The target was a bacterial DUF433 domain-containing protein.

Target sequence: MATKALSRYVNRNPEILGGEPIITGTRTSVRAIVGLWRMGIMPEDILSHLPHLTLAQVFDALSFYLDNQGEINEYIENNRVPDELVHPSVKSVLSTL

Starting binder sequence: NNIDFKNVTPEDLEKEFPNVDDMAIKGLMAIKEKHPEALDALQKIAKAKKLEDLKKEAQKVMETIHSDSNMDYGLSQLIKAVQ

Modelled complex:
């Protein structure tokens, strides 16, 4: 599949989050949506955290992730708080997000 | 940065931290609303010059906001943004 699949709601804007994949017209990153989903939060419940989004946008971000896992996983890792900055008892929560 | 967490708006956070997404901004604003006692520590995180100070103040906020995933995310992204 091409590095950027056709996506109705996901784009990249160099002026927003350094060009990370985002929901078009927002500062909501695909990695933030993926982070919630990987914690086990269902797509409908992701809307409770991000109520400005529609369910269609959430599913499109997850679809984009499934086609671009390496890139999005790299963004997640690059934005993780390093372990030396957090108390050991809470680091797994911060690392997941 | 010149941010003042006692008076901060979401727009201030967007301007000062251009690599922080809106989920993180909502988390930081929730800390301001629900845990005003943590704002001094947030302010110190935003201005920290040493890793030791950043770690100390981050722990204070984590102990205060205990187990709120949105606030934890906001804090984590602030910490990342100030490194």
């Amino acid at each position: 599949m091409a590095t950027k699949a056709l996506s109705r709601y996901v784009n990249r804007n160099p002026e927003i989050l350094g060009g990370e994949p985002i929901i078009t017209g927002t500062r909501t990153s695909v990695r933030a949506i993926v982070g919630l989903w990987r914690m086990g939060i269902m797509p409908e419940d992701i809307l409770s955290h991000l109520p400005h989004l529609t369910l269609a946008q959430v599913f499109d971000a997850l679809s984009f992730y499934l086609d671009n896992q390496g890139e999005i996983n790299e963004y997640i890792e690059n934005n993780r708080v390093p372990d030396e900055l957090v108390h050991p008892s809470v680091k797994s929560v911060l690392s997941t997000l | 940065n010149n941010i003042d967490f006692k008076n901060v708006t979401p727009e201030d956070l967007e301007k000062e931290f251009p690599n922080v997404d809106d989920m993180a901004i909502k988390g930081l604003m929730a800390i301001k609303e629900k845990h005003p006692e943590a704002l001094d520590a947030l302010q110190k995180i935003a201005k920290a010059k040493k890793l030791e100070d950043l770690k100390k103040e981050a722990q204070k906020v984590m102990e205060t906001i205990h187990s709120d995933s949105n606030m934890d995310y906001g804090l984590s992204q602030l910490i990342k943004a100030v490194q």

All structures and outcomes here were computed, and none was measured experimentally.

## Round 1

For the V20L, K26M and D72V variant, predicted binding strength grew greatly. In binder helix 5, Val72 kept the contact with target Val93 and added Leu94, a nonpolar patch that probably suited it better than a charged aspartate. Met26 traded a hydrogen bond to target His52 for packing against Pro51, while Leu20 kept the backbone bond to target Arg27. This became the working design, with credit shared among the substitutions.

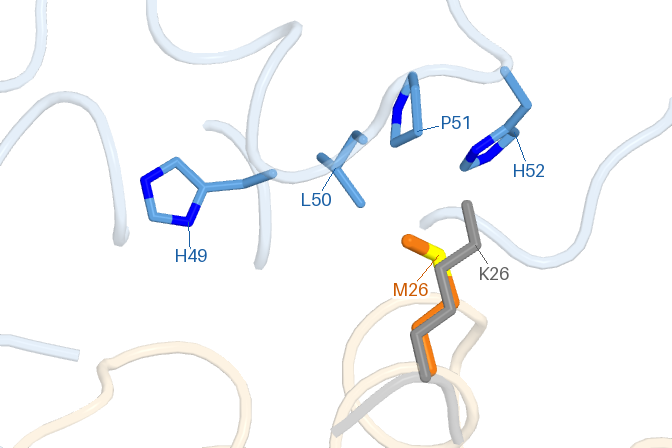
K26M beside target Pro51 and His52, with the old side chain gray, the new one orange and target residues blue. Here and below, any dashes link polar atoms that lie close in one sampled model; a bond that most other predictions lack is treated as absent in the text.

## Round 2

When Q59A, K80E and Q83S were introduced, the modelled complex was much weaker. Glu80 still lay against target Asn79 but lost lysine's hydrogen bond to the Asn78 backbone, which a carboxylate cannot donate. Ala59 and Ser83 only grazed the target. The working design stood.

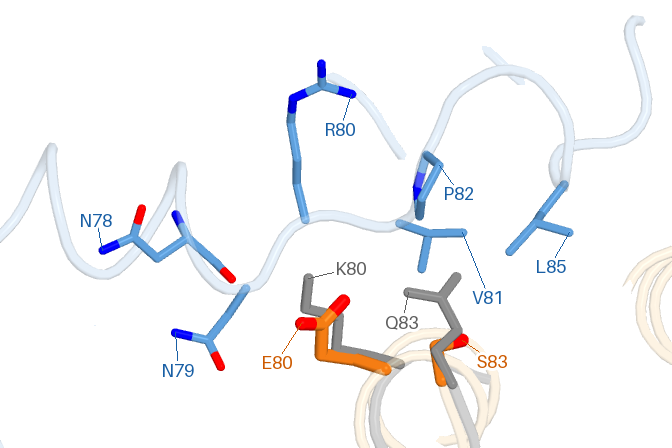
K80E and Q83S near target Asn78, Asn79, Pro82 and Leu85.

## Round 3

M23L with S69I greatly improved predicted binding over the working design. In binder helix 2, Leu23 met target Ala32, Leu36 and Leu50 as methionine had. Ile69 packed against target Met39, which serine had only brushed, plausibly burying more nonpolar surface. Both substitutions were carried forward.

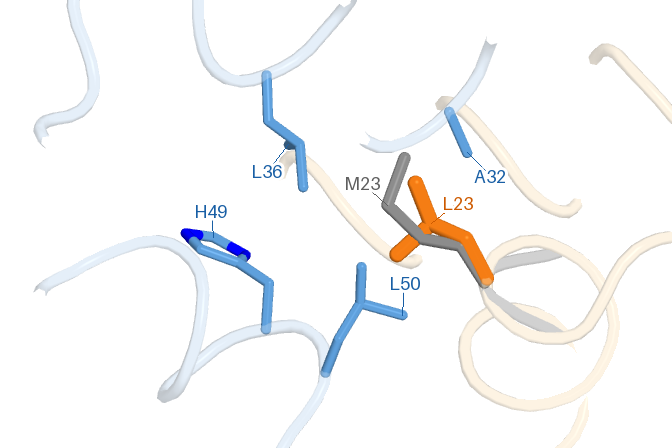
M23L against target Ala32, Leu36 and Leu50.

## Round 4

With D21M and Q59Y in place, the binder was predicted to bind far worse. Its loop residue Asp21 had formed a hydrogen bond with target Ser29 and a salt bridge with Arg31, which methionine could not reproduce. The variant could not be placed reliably, so that explanation remained an inference. Neither substitution was kept.

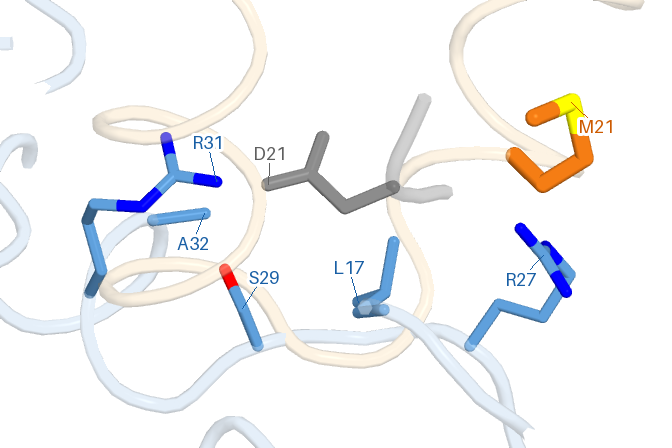
D21M, laid onto the earlier design's pose, near target Ser29 and Arg31.

## Round 5

The model suggested that D21L, H66W and K80Y left affinity far lower. Leucine removed the polar group at binder position 21, and bulky rings replaced His66, near target Ser89, and Lys80, against target Asn79. No trustworthy pose emerged to show which mattered, and all were dropped.

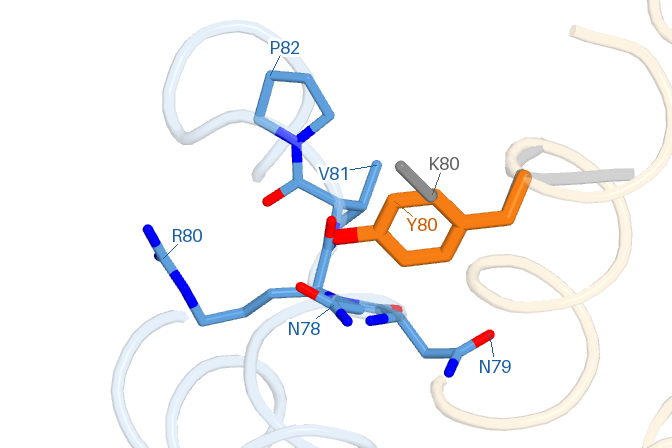
K80Y, laid onto the earlier design's pose, near target Asn78 and Asn79.

## Round 6

The M26K, V72P and S76N variant was expected to bind much more weakly than the working design. Lys26 only skimmed target Leu50 and Pro51, where methionine had packed. Pro72 lost target Val90 and may have strained binder helix 5. Asn76 left target Leu94 for Val81 and a hydrogen bond to the Asn79 backbone. None was retained.

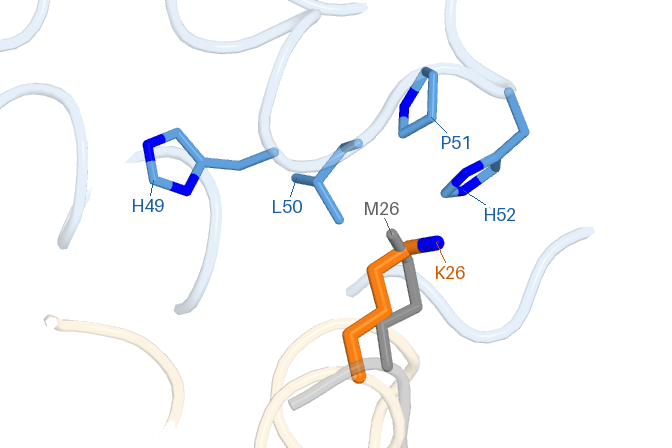
M26K near target His49, Leu50 and Pro51.

## Round 7

For the E14D and I79F variant, computed binding strength shrank. In binder helix 1, Asp14 preserved the salt bridge to target Arg27. Phe79 kept target Leu85 but shifted from Val81 to Pro82, and binder Val72 lost target Val90, suggesting that the ring unsettled helix 5. The pair was discarded.

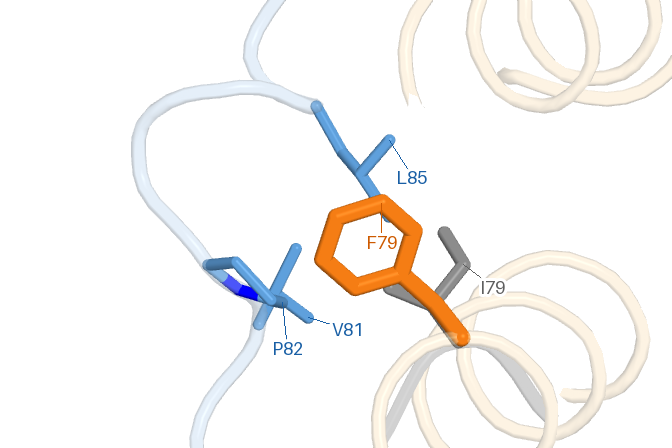
I79F beside target Val81, Pro82 and Leu85.

## Round 8

When E14W, D22Y and Q83Y were introduced, the predicted complex was about as tight as before. Trp14 gave up the salt bridge to target Arg27, and Tyr22 lost hydrogen bonds to target Thr28 and His52. New packing may have compensated, as Tyr22 reached target Leu50 and Tyr83 settled on target Pro82 and Leu85. The working design was unchanged.

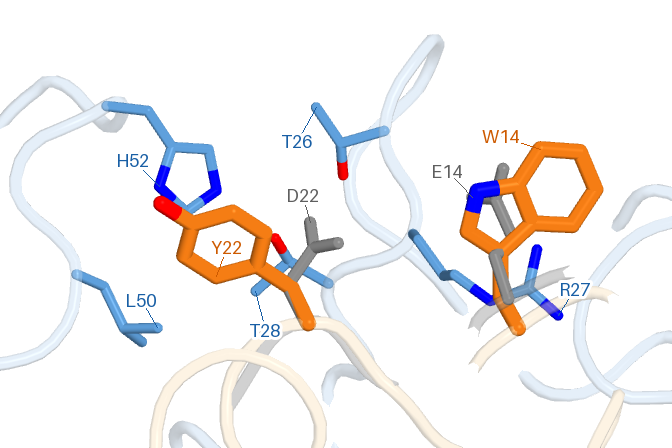
D22Y and E14W around target Arg27, Thr28, Leu50 and His52.

## Round 9

Together, L23M, M62N and H66Y improved predicted binding. The contacts did not explain why: Met23 met the same nonpolar patch, Asn62 stayed against target His87, and Tyr66 remained peripheral. Elsewhere, binder Asn70 gained a hydrogen bond to the target His49 backbone, while binder Asp21 lost its salt bridge. All three substitutions entered the working design.

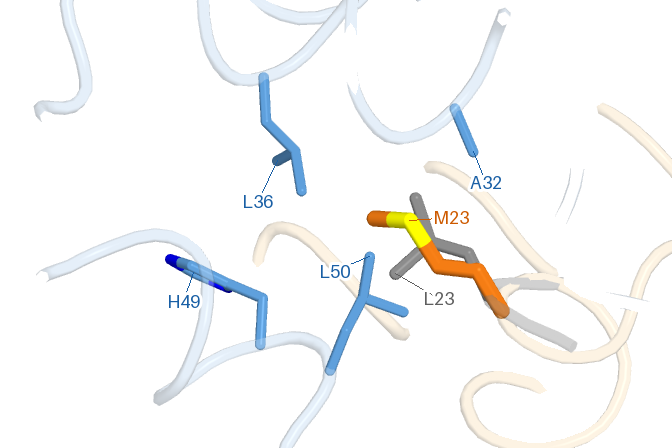
L23M against target Ala32, Leu36 and Leu50.

## Round 10

With M23W and K55F in place, the binder was predicted to bind worse. Trp23 kept methionine's partners and Phe55 added target Glu84, but binder Leu51 and Ile69 lost target Leu85 and His49, respectively. The larger rings may have disturbed packing elsewhere, and neither was adopted.

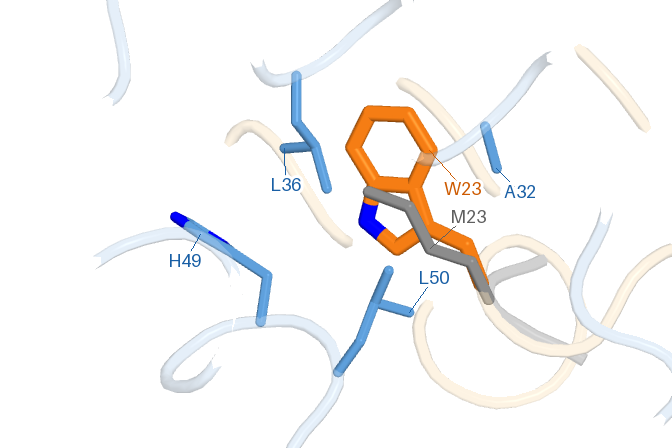
M23W against target Ala32, Leu36 and Leu50.

## Round 11

The model suggested that Q59Y, Y73F and K80A left affinity about where it was. Phe73 lacked the hydroxyl for bonding to target Arg31, and Ala80 lost the bond to target Asn78. In binder helix 4, Tyr59 gained packing along target Val86, His87 and Pro88, possibly offsetting those losses. The working design stood.

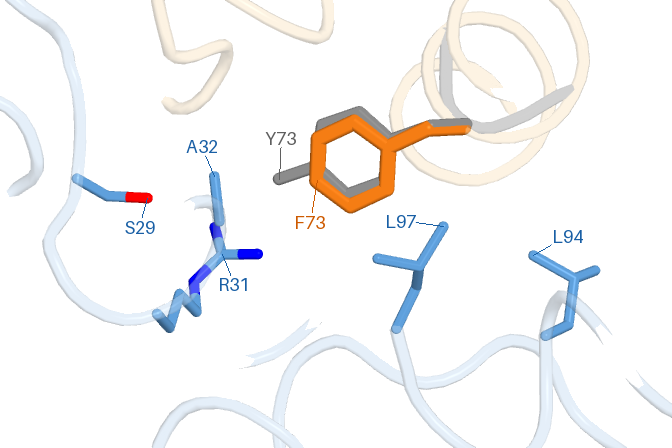
Y73F near target Arg31 and Leu97.

## Round 12

The E14D, D21H and E63L variant was expected to bind much more weakly, and it had no dependable pose. Binder Glu63 had rested on target His87, and Asp21 had bonded to target Ser29. Since E14D had earlier preserved its contacts, whereas other Asp21 replacements had also lacked a pose, D21H was the likeliest cause. Nothing was carried forward.

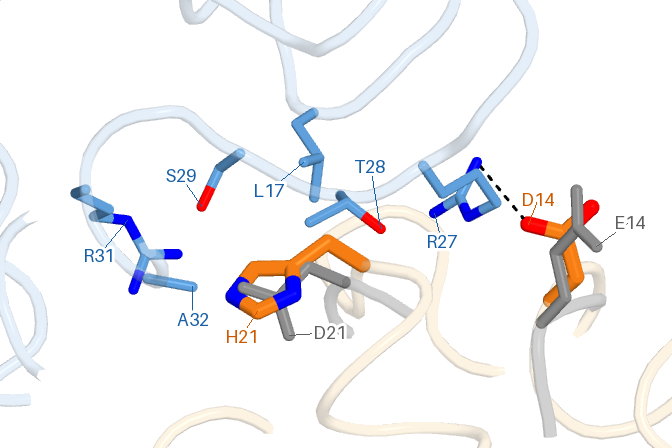
D21H and E14D, laid onto the earlier design's pose, near target Arg27, Ser29 and Arg31.

## Round 13

For the D22Q, M26S and L54I variant, predicted binding strength fell. Gln22 kept its backbone-to-backbone bond with target Arg27 but lost aspartate's hydrogen bonds to Thr28 and His52. The short Ser26 no longer reached target Pro51, and Ile54 loosened from target Leu85. Any of these losses could have contributed, and the variant was set aside.

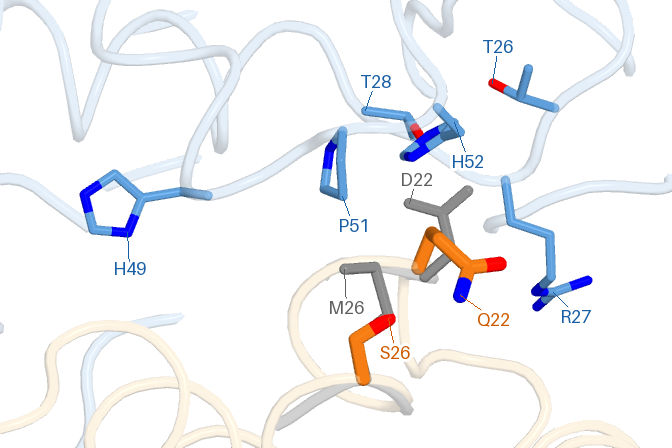
D22Q and M26S near target Thr28, Pro51 and His52.

## Round 14

When A24V, M26F and S76L were introduced, the modelled complex was much weaker. Leu76 exchanged target Leu94 for Val86, and binder Ile79 lost target Val81, hinting at crowding where serine had fitted. Phe26 added target His52, while position 24 remained out of contact. None was kept.

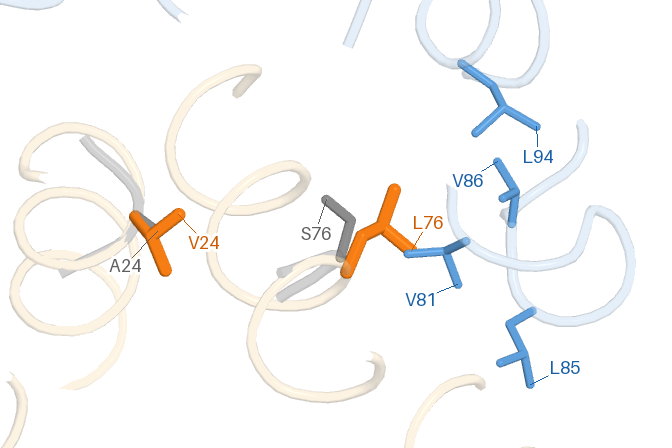
S76L and A24V, with target Val81, Val86 and Leu94.

## Round 15

D21H, N70T and Q83I sharply reduced predicted binding relative to the working design. Besides Asp21, the binder gave up Asn70, which had hydrogen-bonded to both the side chain and backbone of target His49; Gln83 had been marginal. The pose was too uncertain to read new contacts, and the variant was dropped.

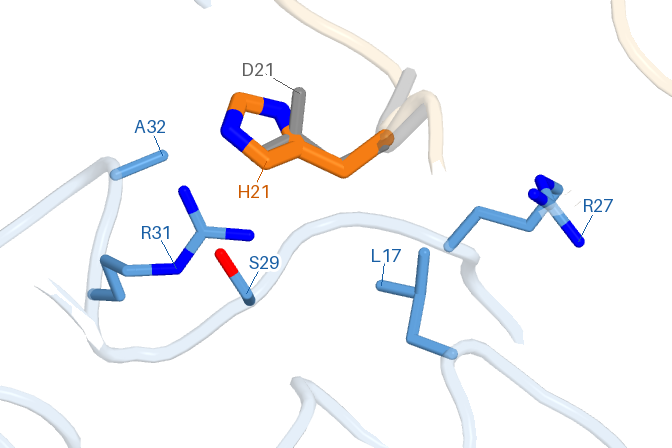
D21H, laid onto the earlier design's pose, near target Leu17, Ser29 and Arg31.

## Round 16

With M23S, L51G and V72I in place, the binder was predicted to bind far worse. Ser23 hardly reached the patch methionine had covered, and Gly51 lost target Leu85. Ile72 kept target Val90 but swapped Leu94 for His87. Reduced nonpolar burial was a plausible cause, and the working design stayed as it was.

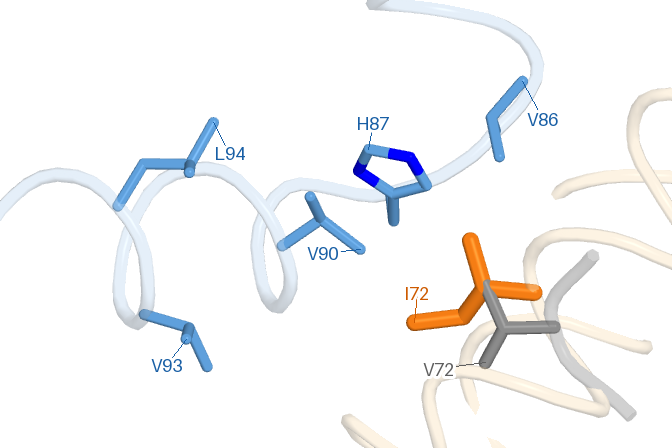
V72I near target His87, Val90 and Leu94.

## What the predictions favored

The best design came from round 9 and carried V20L, K26M, M62N, H66Y, S69I and D72V. It had a confidently modelled interface and was predicted to bind far better than the start.

Final sequence: NNIDFKNVTPEDLEKEFPNLDDMAIMGLMAIKEKHPEALDALQKIAKAKKLEDLKKEAQKVNETIYSDINMVYGLSQLIKAVQ

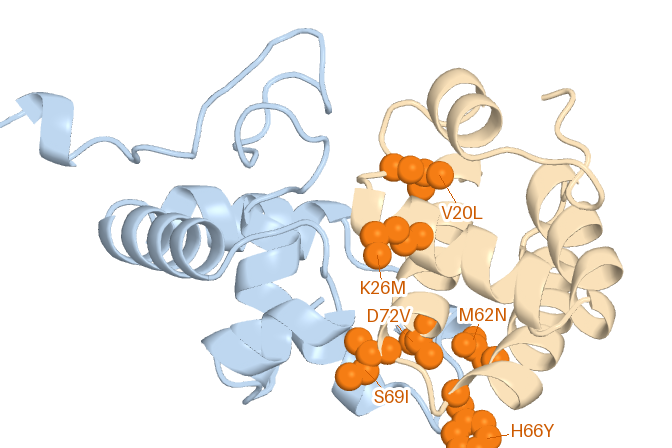
The final complex, with the target pale blue, the binder pale orange and side chains that differ from the start as orange spheres.

The predictions favored aspartates at binder positions 21 and 22, the first hydrogen-bonding to target Ser29 and the second to Thr28 and His52. Every variant lacking Asp21 lost a reliable pose, although each carried other substitutions. Binder Asn70, Tyr73, Gln77 and Lys80 supplied further hydrogen bonds around target His49, Arg31, Asn78 and Asn79.

Elsewhere they favored moderately sized nonpolar side chains: methionine or leucine at binder position 23 against target Ala32, Leu36 and Leu50, Met26 on target Pro51, Ile69 on target Met39, Val72 on target Val90 and Leu94, Ile79 on target Val81, and Leu51 and Leu54 on target Leu85. Judging only from combined substitutions, the binder changes to avoid were replacing Asp21, shrinking positions 23, 26 or 51, enlarging Ser76, placing aromatic rings at 23 or 79, and putting proline at 72.